# Side-chain requirements of a nanobody directed at a Lactobacillus signaling protein

The target is a signaling protein from Lactobacillus delbrueckii, possibly a single domain of it. The site consists mainly of loops, bordered by helix and strand residues.

Target sequence: MQEKEELKQYLIDHLDEAIEKHYLQVYYQPVIRTLTGRLCGAEALIRWIDPVKGFLSPDDFSPLFEEMNLSYKVDRYVIQEVTQGLRGRIDKGILQ

Starting nanobody: QVQLQESGGGLVQAGGSLRLSCTASGRTFGIDIMGWFRQAPGKEREFVATVVLSLDRTDYADSVKGRFTISRDNAKNTVYLQMNSLKPEDTAVYYCAAVDYSSLSGYKGYQYWGQGTQVTVSS

Computed backbone of the complex, before any changes:
């Protein structure tokens, strides 16, 4: 219990830094159509790769940030990162 | 299963330098985060430096920034901590730590820890 409460406080205190320094990372997992084996999309997944705490999964921080009304910061960051990723792919494909 | 082995510790005078090494062995394929922590007698273990290999990202504690440098060799199974301008307050057991990327569920923190190497800085 003590360790979980200390982790919660750490996450609250360091969310802004995690966004600024990109400790929050968005990565993409391919979605494969079962019947054909063809790629049909990508799922965006978020990680918190923290220098002090190491790897943290969404299960560690998403419920907390929802409870504390901080989810909008994470959601905004994810939208920004996904948008930037899609722009890079469009530009690369156009320049081909 | 991953094993971490630190080396390079020792006794050095203030102002001197040491280079610590940490080598990962075993099933190292999923290792992406490696870092250094230290613990002085009677104190809590504290963060020193990390490297995230897939992102080529390094981070340092404020107390060592500018004096310590974390790096990795081309083999990618070894990380180094170059410690310059050492001070007596840097005296501690230095631990290597790592994260294996193979499990993404639940809180993982740093999963693997070495046994530590003593660094003693005399005045």

Numbering runs sequentially along each chain rather than by an antibody scheme. The binder's CDR1, CDR2 and framework meet the target around Tyr23 and Ile49 to Val52, while CDR3 lies along the loop near target Phe55. All structures and effects on binding are computational predictions, not measurements. Mutations are always in the binder, and each variant is built on and compared with the current lead, initially the starting nanobody.

## 1. R57M and Y110M

Together, R57M in CDR2 and Y110M in CDR3 greatly reduce predicted binding. Binder Arg57 and Tyr110 hydrogen-bond to the backbone of target Ile49 and Pro51, respectively. Methionine side chains cannot replace these bonds, which may explain why no reliable complex emerges.

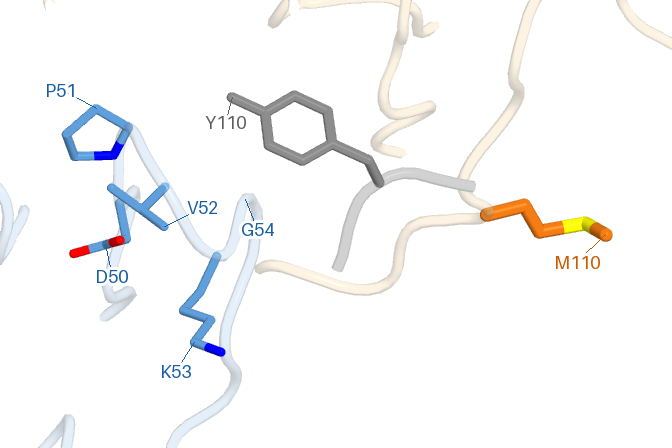
Y110M overlaid on the earlier pose near target Pro51 to Gly54, with the old side chain gray, the new one orange and target residues blue. Here and below, any dashes link polar atoms that lie close in one sampled model; the text follows the consensus of the predictions, so the two can differ.

## 2. T50P and L104K

Pairing T50P in CDR2 with L104K in CDR3 is computed to be strongly unfavorable. The original residues rest against target Pro51 and Phe55, respectively, but the variant has no dependable placement. Proline may distort the binder's strand, or lysine's charge may be poorly accommodated.

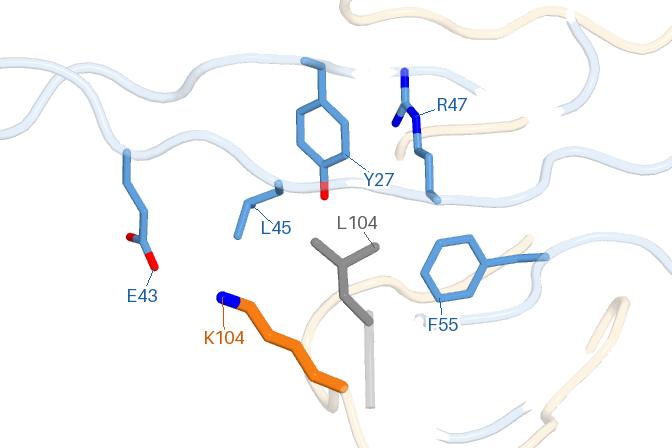
L104K near target Arg47 and Phe55.

## 3. R57Y

On its own, R57Y is expected to hurt severely, leaving the binding mode unresolved. The arginine lies against target Tyr23 while bonding to the backbone of target Ile49. A rigid tyrosine probably cannot combine that reach with the same hydrogen-bond geometry.

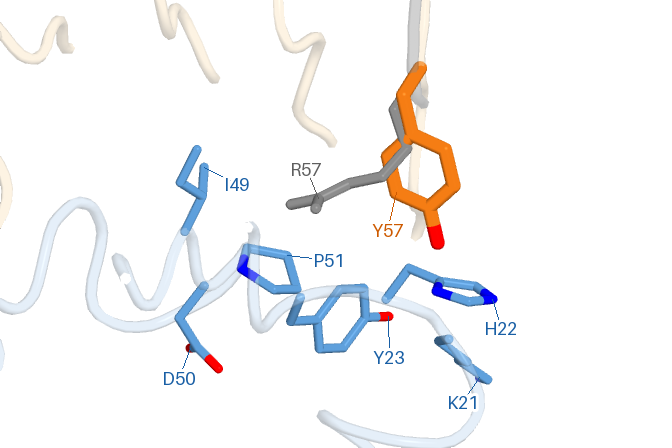
R57Y overlaid on the earlier pose near target Tyr23 and Ile49.

## 4. G106R and G109M

With G106R and G109M in CDR3, predicted binding falls sharply and no convincing complex forms. Binder Gly106 only grazes target Ser57 and Asp60, whereas binder Gly109 makes a main-chain hydrogen bond with target Phe55. Large side chains may crowd the loop or restrict conformations open to glycine.

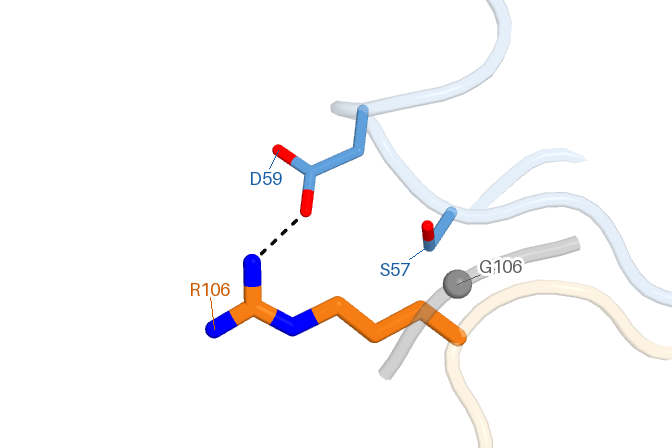
G106R near target Ser57 and Asp59.

## 5. I33M and V99L

Predicted binding is improved by I33M in CDR1 together with V99L in CDR3. Methionine keeps isoleucine's contact with target Ile49 and extends to target Gly54, while leucine settles against that glycine, which valine only brushed. The longer side chains plausibly fill the space over a residue with no side chain, although their contributions cannot be separated. Binder Tyr107 gains a hydrogen bond to the backbone of target Lys53, and binder Tyr110 loses contact with target Lys53 and Gly54. This variant becomes the current lead.

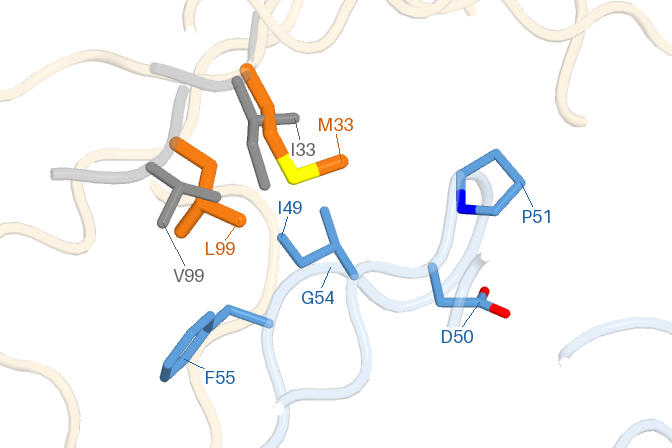
I33M and V99L near target Ile49, Gly54 and Phe55.

## 6. M33H and Y107F

Combining M33H with Y107F in CDR3 is computed to be highly unfavorable. Histidine retains target Ile49 but not Gly54. The tyrosine's contacts with target Leu7, Lys53, Leu56 and Asp60 give way to a faint touch on target Phe55. The binder shifts, and a new salt bridge from its Lys108 to target Asp60 does not compensate. Loss of the tyrosine hydroxyl may contribute, but so may the histidine.

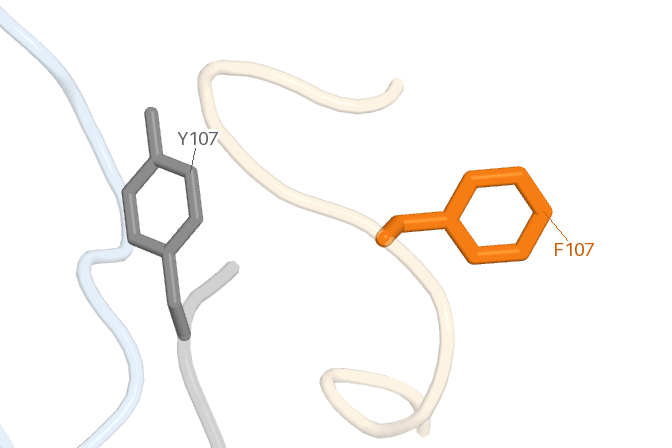
Y107F with the old binder overlaid on the new pose, where no target residue is close enough to draw.

## 7. L104S

The single mutation L104S is expected to help. Serine preserves contact with target Phe55, and although this position's backbone bond to target Arg47 disappears, neighboring binder Ser105 gains a backbone hydrogen bond to target Ser57. A smaller side chain may let CDR3 settle more comfortably. The current lead now carries I33M, V99L and L104S.

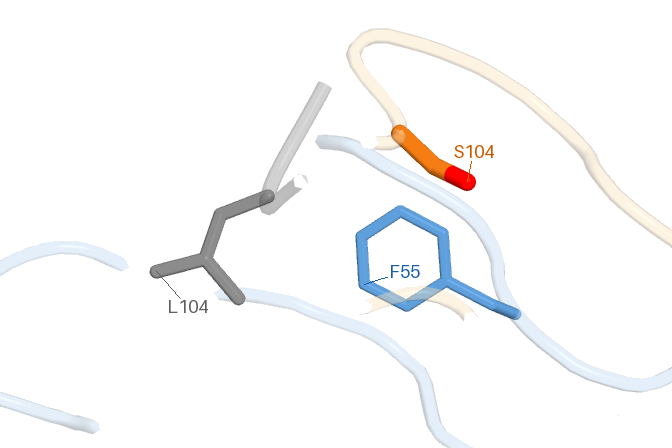
L104S near target Phe55, with the old binder overlaid on the new pose.

## 8. D59K and Y107M

Introducing D59K in CDR2 alongside Y107M causes a large drop in predicted binding, with no credible docking. The aspartate hydrogen-bonds to target Tyr23 and touches target Pro51, while the tyrosine contacts target Leu7, Lys53 and Leu56. Either replacing an acceptor with a positive donor or removing the broad ring could be responsible.

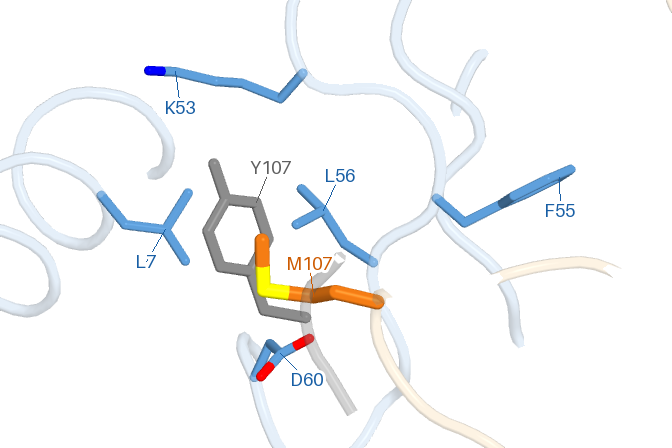
Y107M near target Leu7, Lys53, Leu56 and Asp60.

## 9. G106L and Y110F

The pair G106L and Y110F is expected to hurt considerably. Leucine, like glycine, only skims target Ser57 and Asp60. Phenylalanine lacks the hydroxyl that bonds to the backbone of target Pro51, and sits loosely there. Binder Met33 also moves from target Ile49 to Phe55. The hydroxyl may help position the interface, though its removal is not tested alone.

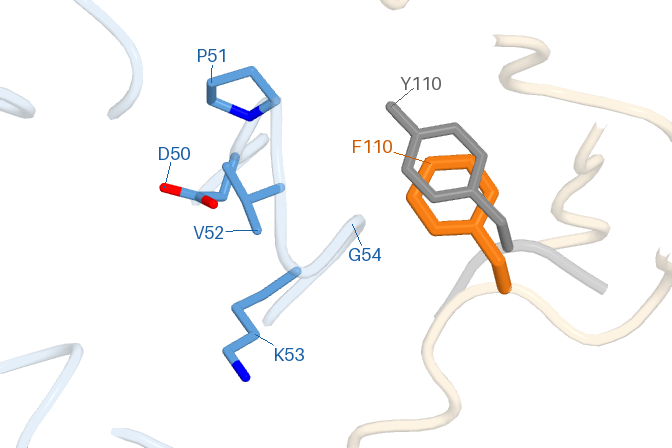
Y110F near target Asp50 to Gly54.

## 10. S104R

Predicted binding is reduced by S104R. Arginine finds no lasting partner where serine touched target Phe55. Binder Ser105 loses its bond to target Ser57, and binder Tyr110 its packing against target Pro51. A long, charged side chain seems to unsettle this loop, consistent with the earlier variant containing L104K.

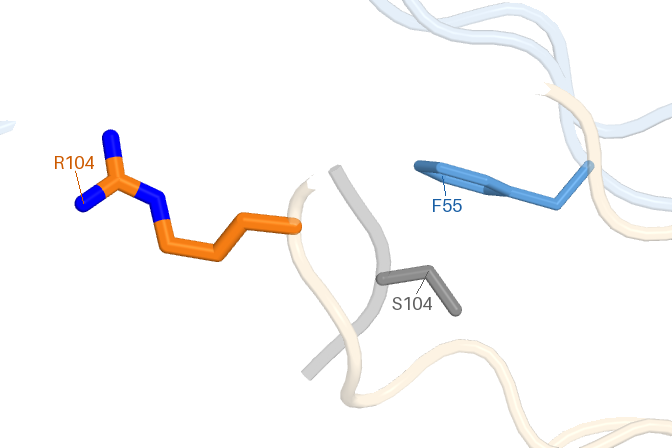
S104R near target Phe55.

## 11. R57L

R57L is computed to be unfavorable. In the current lead, the arginine bonds to the backbone of target His22 and Ile49 and lies against target Tyr23. Leucine makes only glancing contact with target Lys21, His22 and Gln25, suggesting that hydrophobic bulk cannot replace arginine's reach and polar tip.

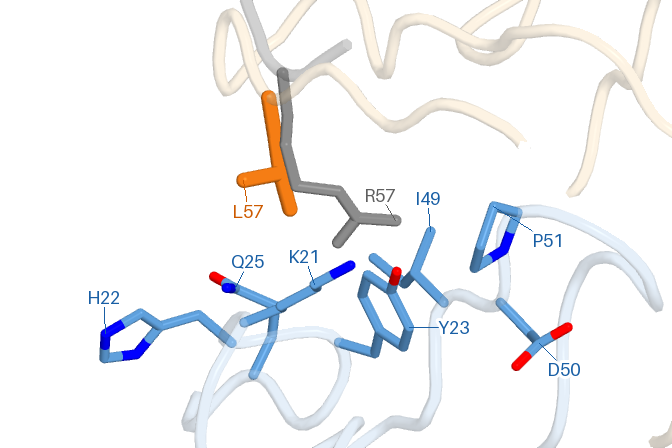
R57L near target His22, Tyr23 and Ile49.

## 12. T50S and Y101E

When T50S accompanies Y101E in CDR3, predicted binding is reduced. Serine, lacking threonine's methyl group, scarcely reaches target Pro51, and glutamate abandons the tyrosine's contact with target Phe55. Binder Met33 trades target Ile49 and Gly54 for Pro51 and Phe55. Both mutations remove nonpolar surface, so either may account for the decline.

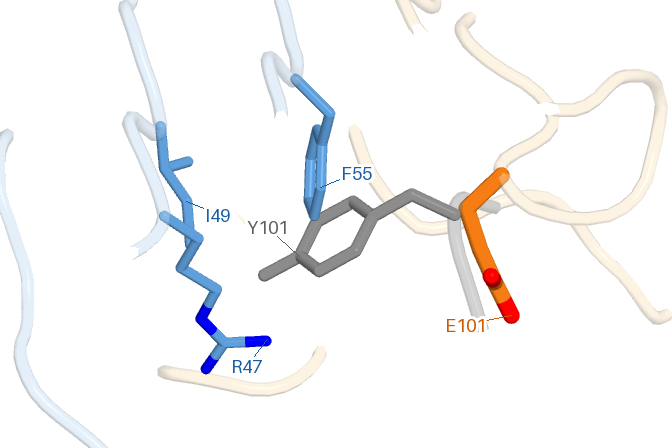
Y101E near target Arg47, Ile49 and Phe55.

## 13. M33V

M33V leaves predicted binding essentially unchanged. The shorter valine loses target Gly54 and only brushes target Ile49, while binder Leu99 gains contact with target Phe55, perhaps compensating. Methionine therefore seems dispensable in this background, although the current lead retains it.

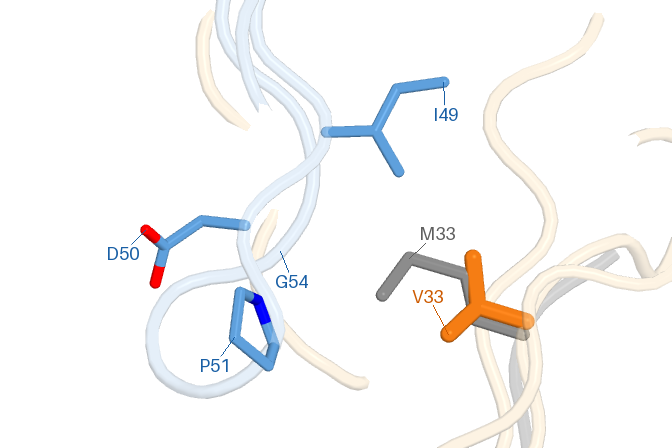
M33V near target Ile49 and Gly54.

## 14. R57P and Y107T

Making R57P and Y107T together is computed to be very unfavorable, and the binder has no well-defined position. Proline cannot supply arginine's bonds to target His22 and Ile49, and threonine is probably too short to span target Leu7, Lys53 and Leu56 as tyrosine does.

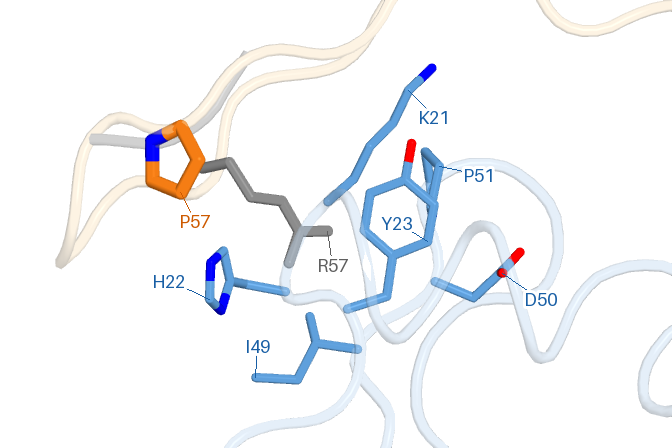
R57P overlaid on the earlier pose near target His22, Tyr23 and Ile49.

## 15. T50D and R57Y

Predicted binding is heavily reduced by T50D with R57Y, and no trustworthy complex results. Aspartate puts a charge where threonine meets the nonpolar ring of target Pro51, while tyrosine removes arginine's bonds to the target backbone. Since R57Y alone was already damaging in the starting design, little can be inferred about T50D.

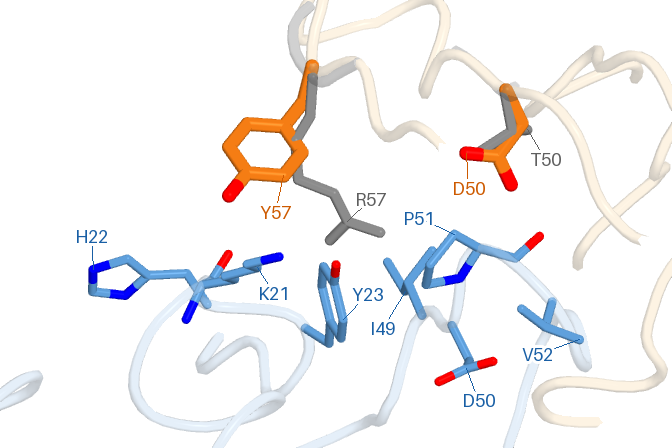
R57Y and T50D overlaid on the earlier pose near target Tyr23, Ile49 and Pro51.

## 16. L55V

Shortening a CDR2 side chain through L55V is expected to hurt. Valine hardly reaches target Gln25, against which leucine rests, and binder Asp59 loses its hydrogen bond and packing with target Tyr23. Leucine's length may thus help seat the rest of CDR2.

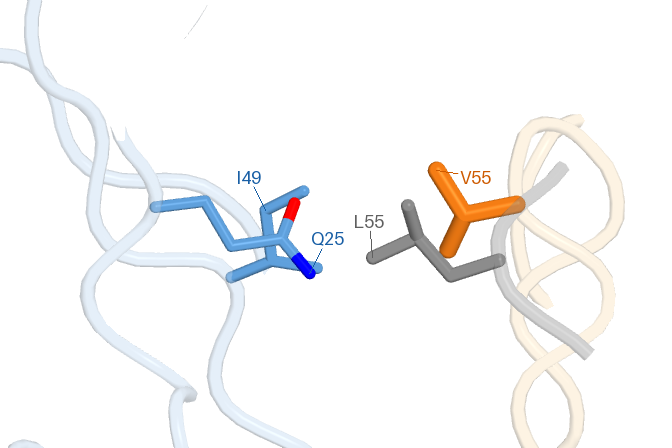
L55V near target Gln25 and Ile49.

## 17. K108F

K108F in CDR3 reduces predicted binding by a wide margin. Phenylalanine reaches target Leu7 and Leu56, but this position's main-chain bond with target Phe55 is lost. Binder Tyr107 leaves target Leu7, binder Ser104 leaves target Phe55, and binder Ser105 no longer bonds to target Ser57. The new ring appears to compete with the binder's own tyrosine and displace the loop.

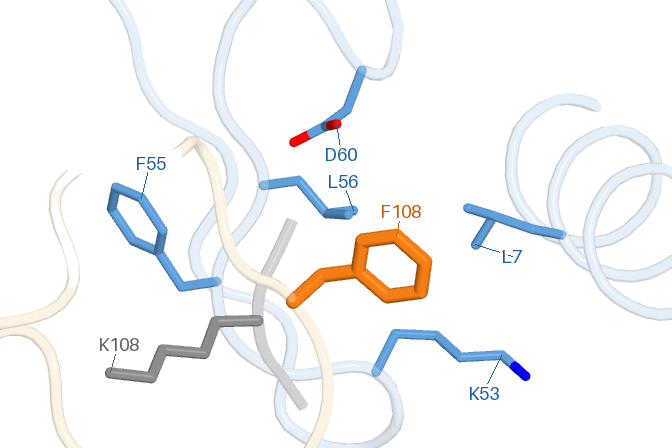
K108F near target Leu7, Phe55 and Leu56.

## The resulting design and what the target favors

The best design is variant 7, carrying I33M, V99L and L104S. Its predicted binding is greatly improved over the start, although the modelled interface is only moderately confident.

Final nanobody: QVQLQESGGGLVQAGGSLRLSCTASGRTFGIDMMGWFRQAPGKEREFVATVVLSLDRTDYADSVKGRFTISRDNAKNTVYLQMNSLKPEDTAVYYCAALDYSSSSGYKGYQYWGQGTQVTVSS

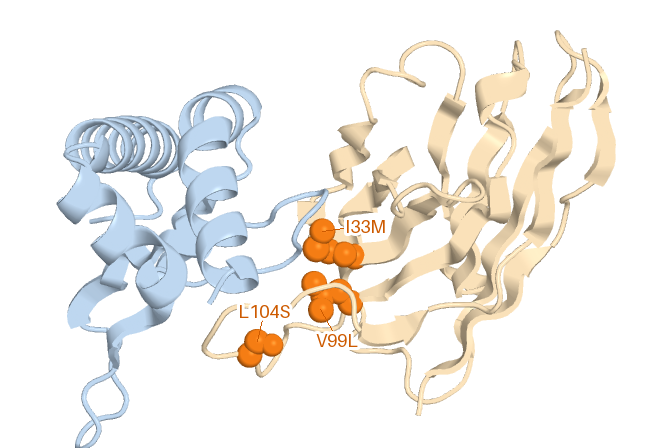
The whole final complex, with the target pale blue, the binder pale orange and side chains that differ from the start as orange spheres.

In CDR2, the predictions favor arginine at binder position 57, bonding to the backbone of target His22 and Ile49, and leucine rather than valine at 55, against target Gln25. In CDR3, they favor a small serine at 104 beside target Phe55 and preserved main-chain bonds from binder Ser105 and Lys108 to target Ser57 and Phe55. Nonpolar side chains suit binder positions 33 and 99 near target Ile49 and Gly54, with methionine or valine acceptable at 33 alongside leucine at 99.

Evidence from paired mutations only also supports keeping the binder's Thr50 against target Pro51, its Asp59 against target Tyr23, its Tyr101, Tyr107 and Tyr110 along the target loop, and its glycines at 106 and 109. The predictions argue against replacing binder Arg57, placing a long positive side chain at 104, or adding an aromatic ring at 108 that gains hydrophobic contact at the expense of backbone hydrogen bonds.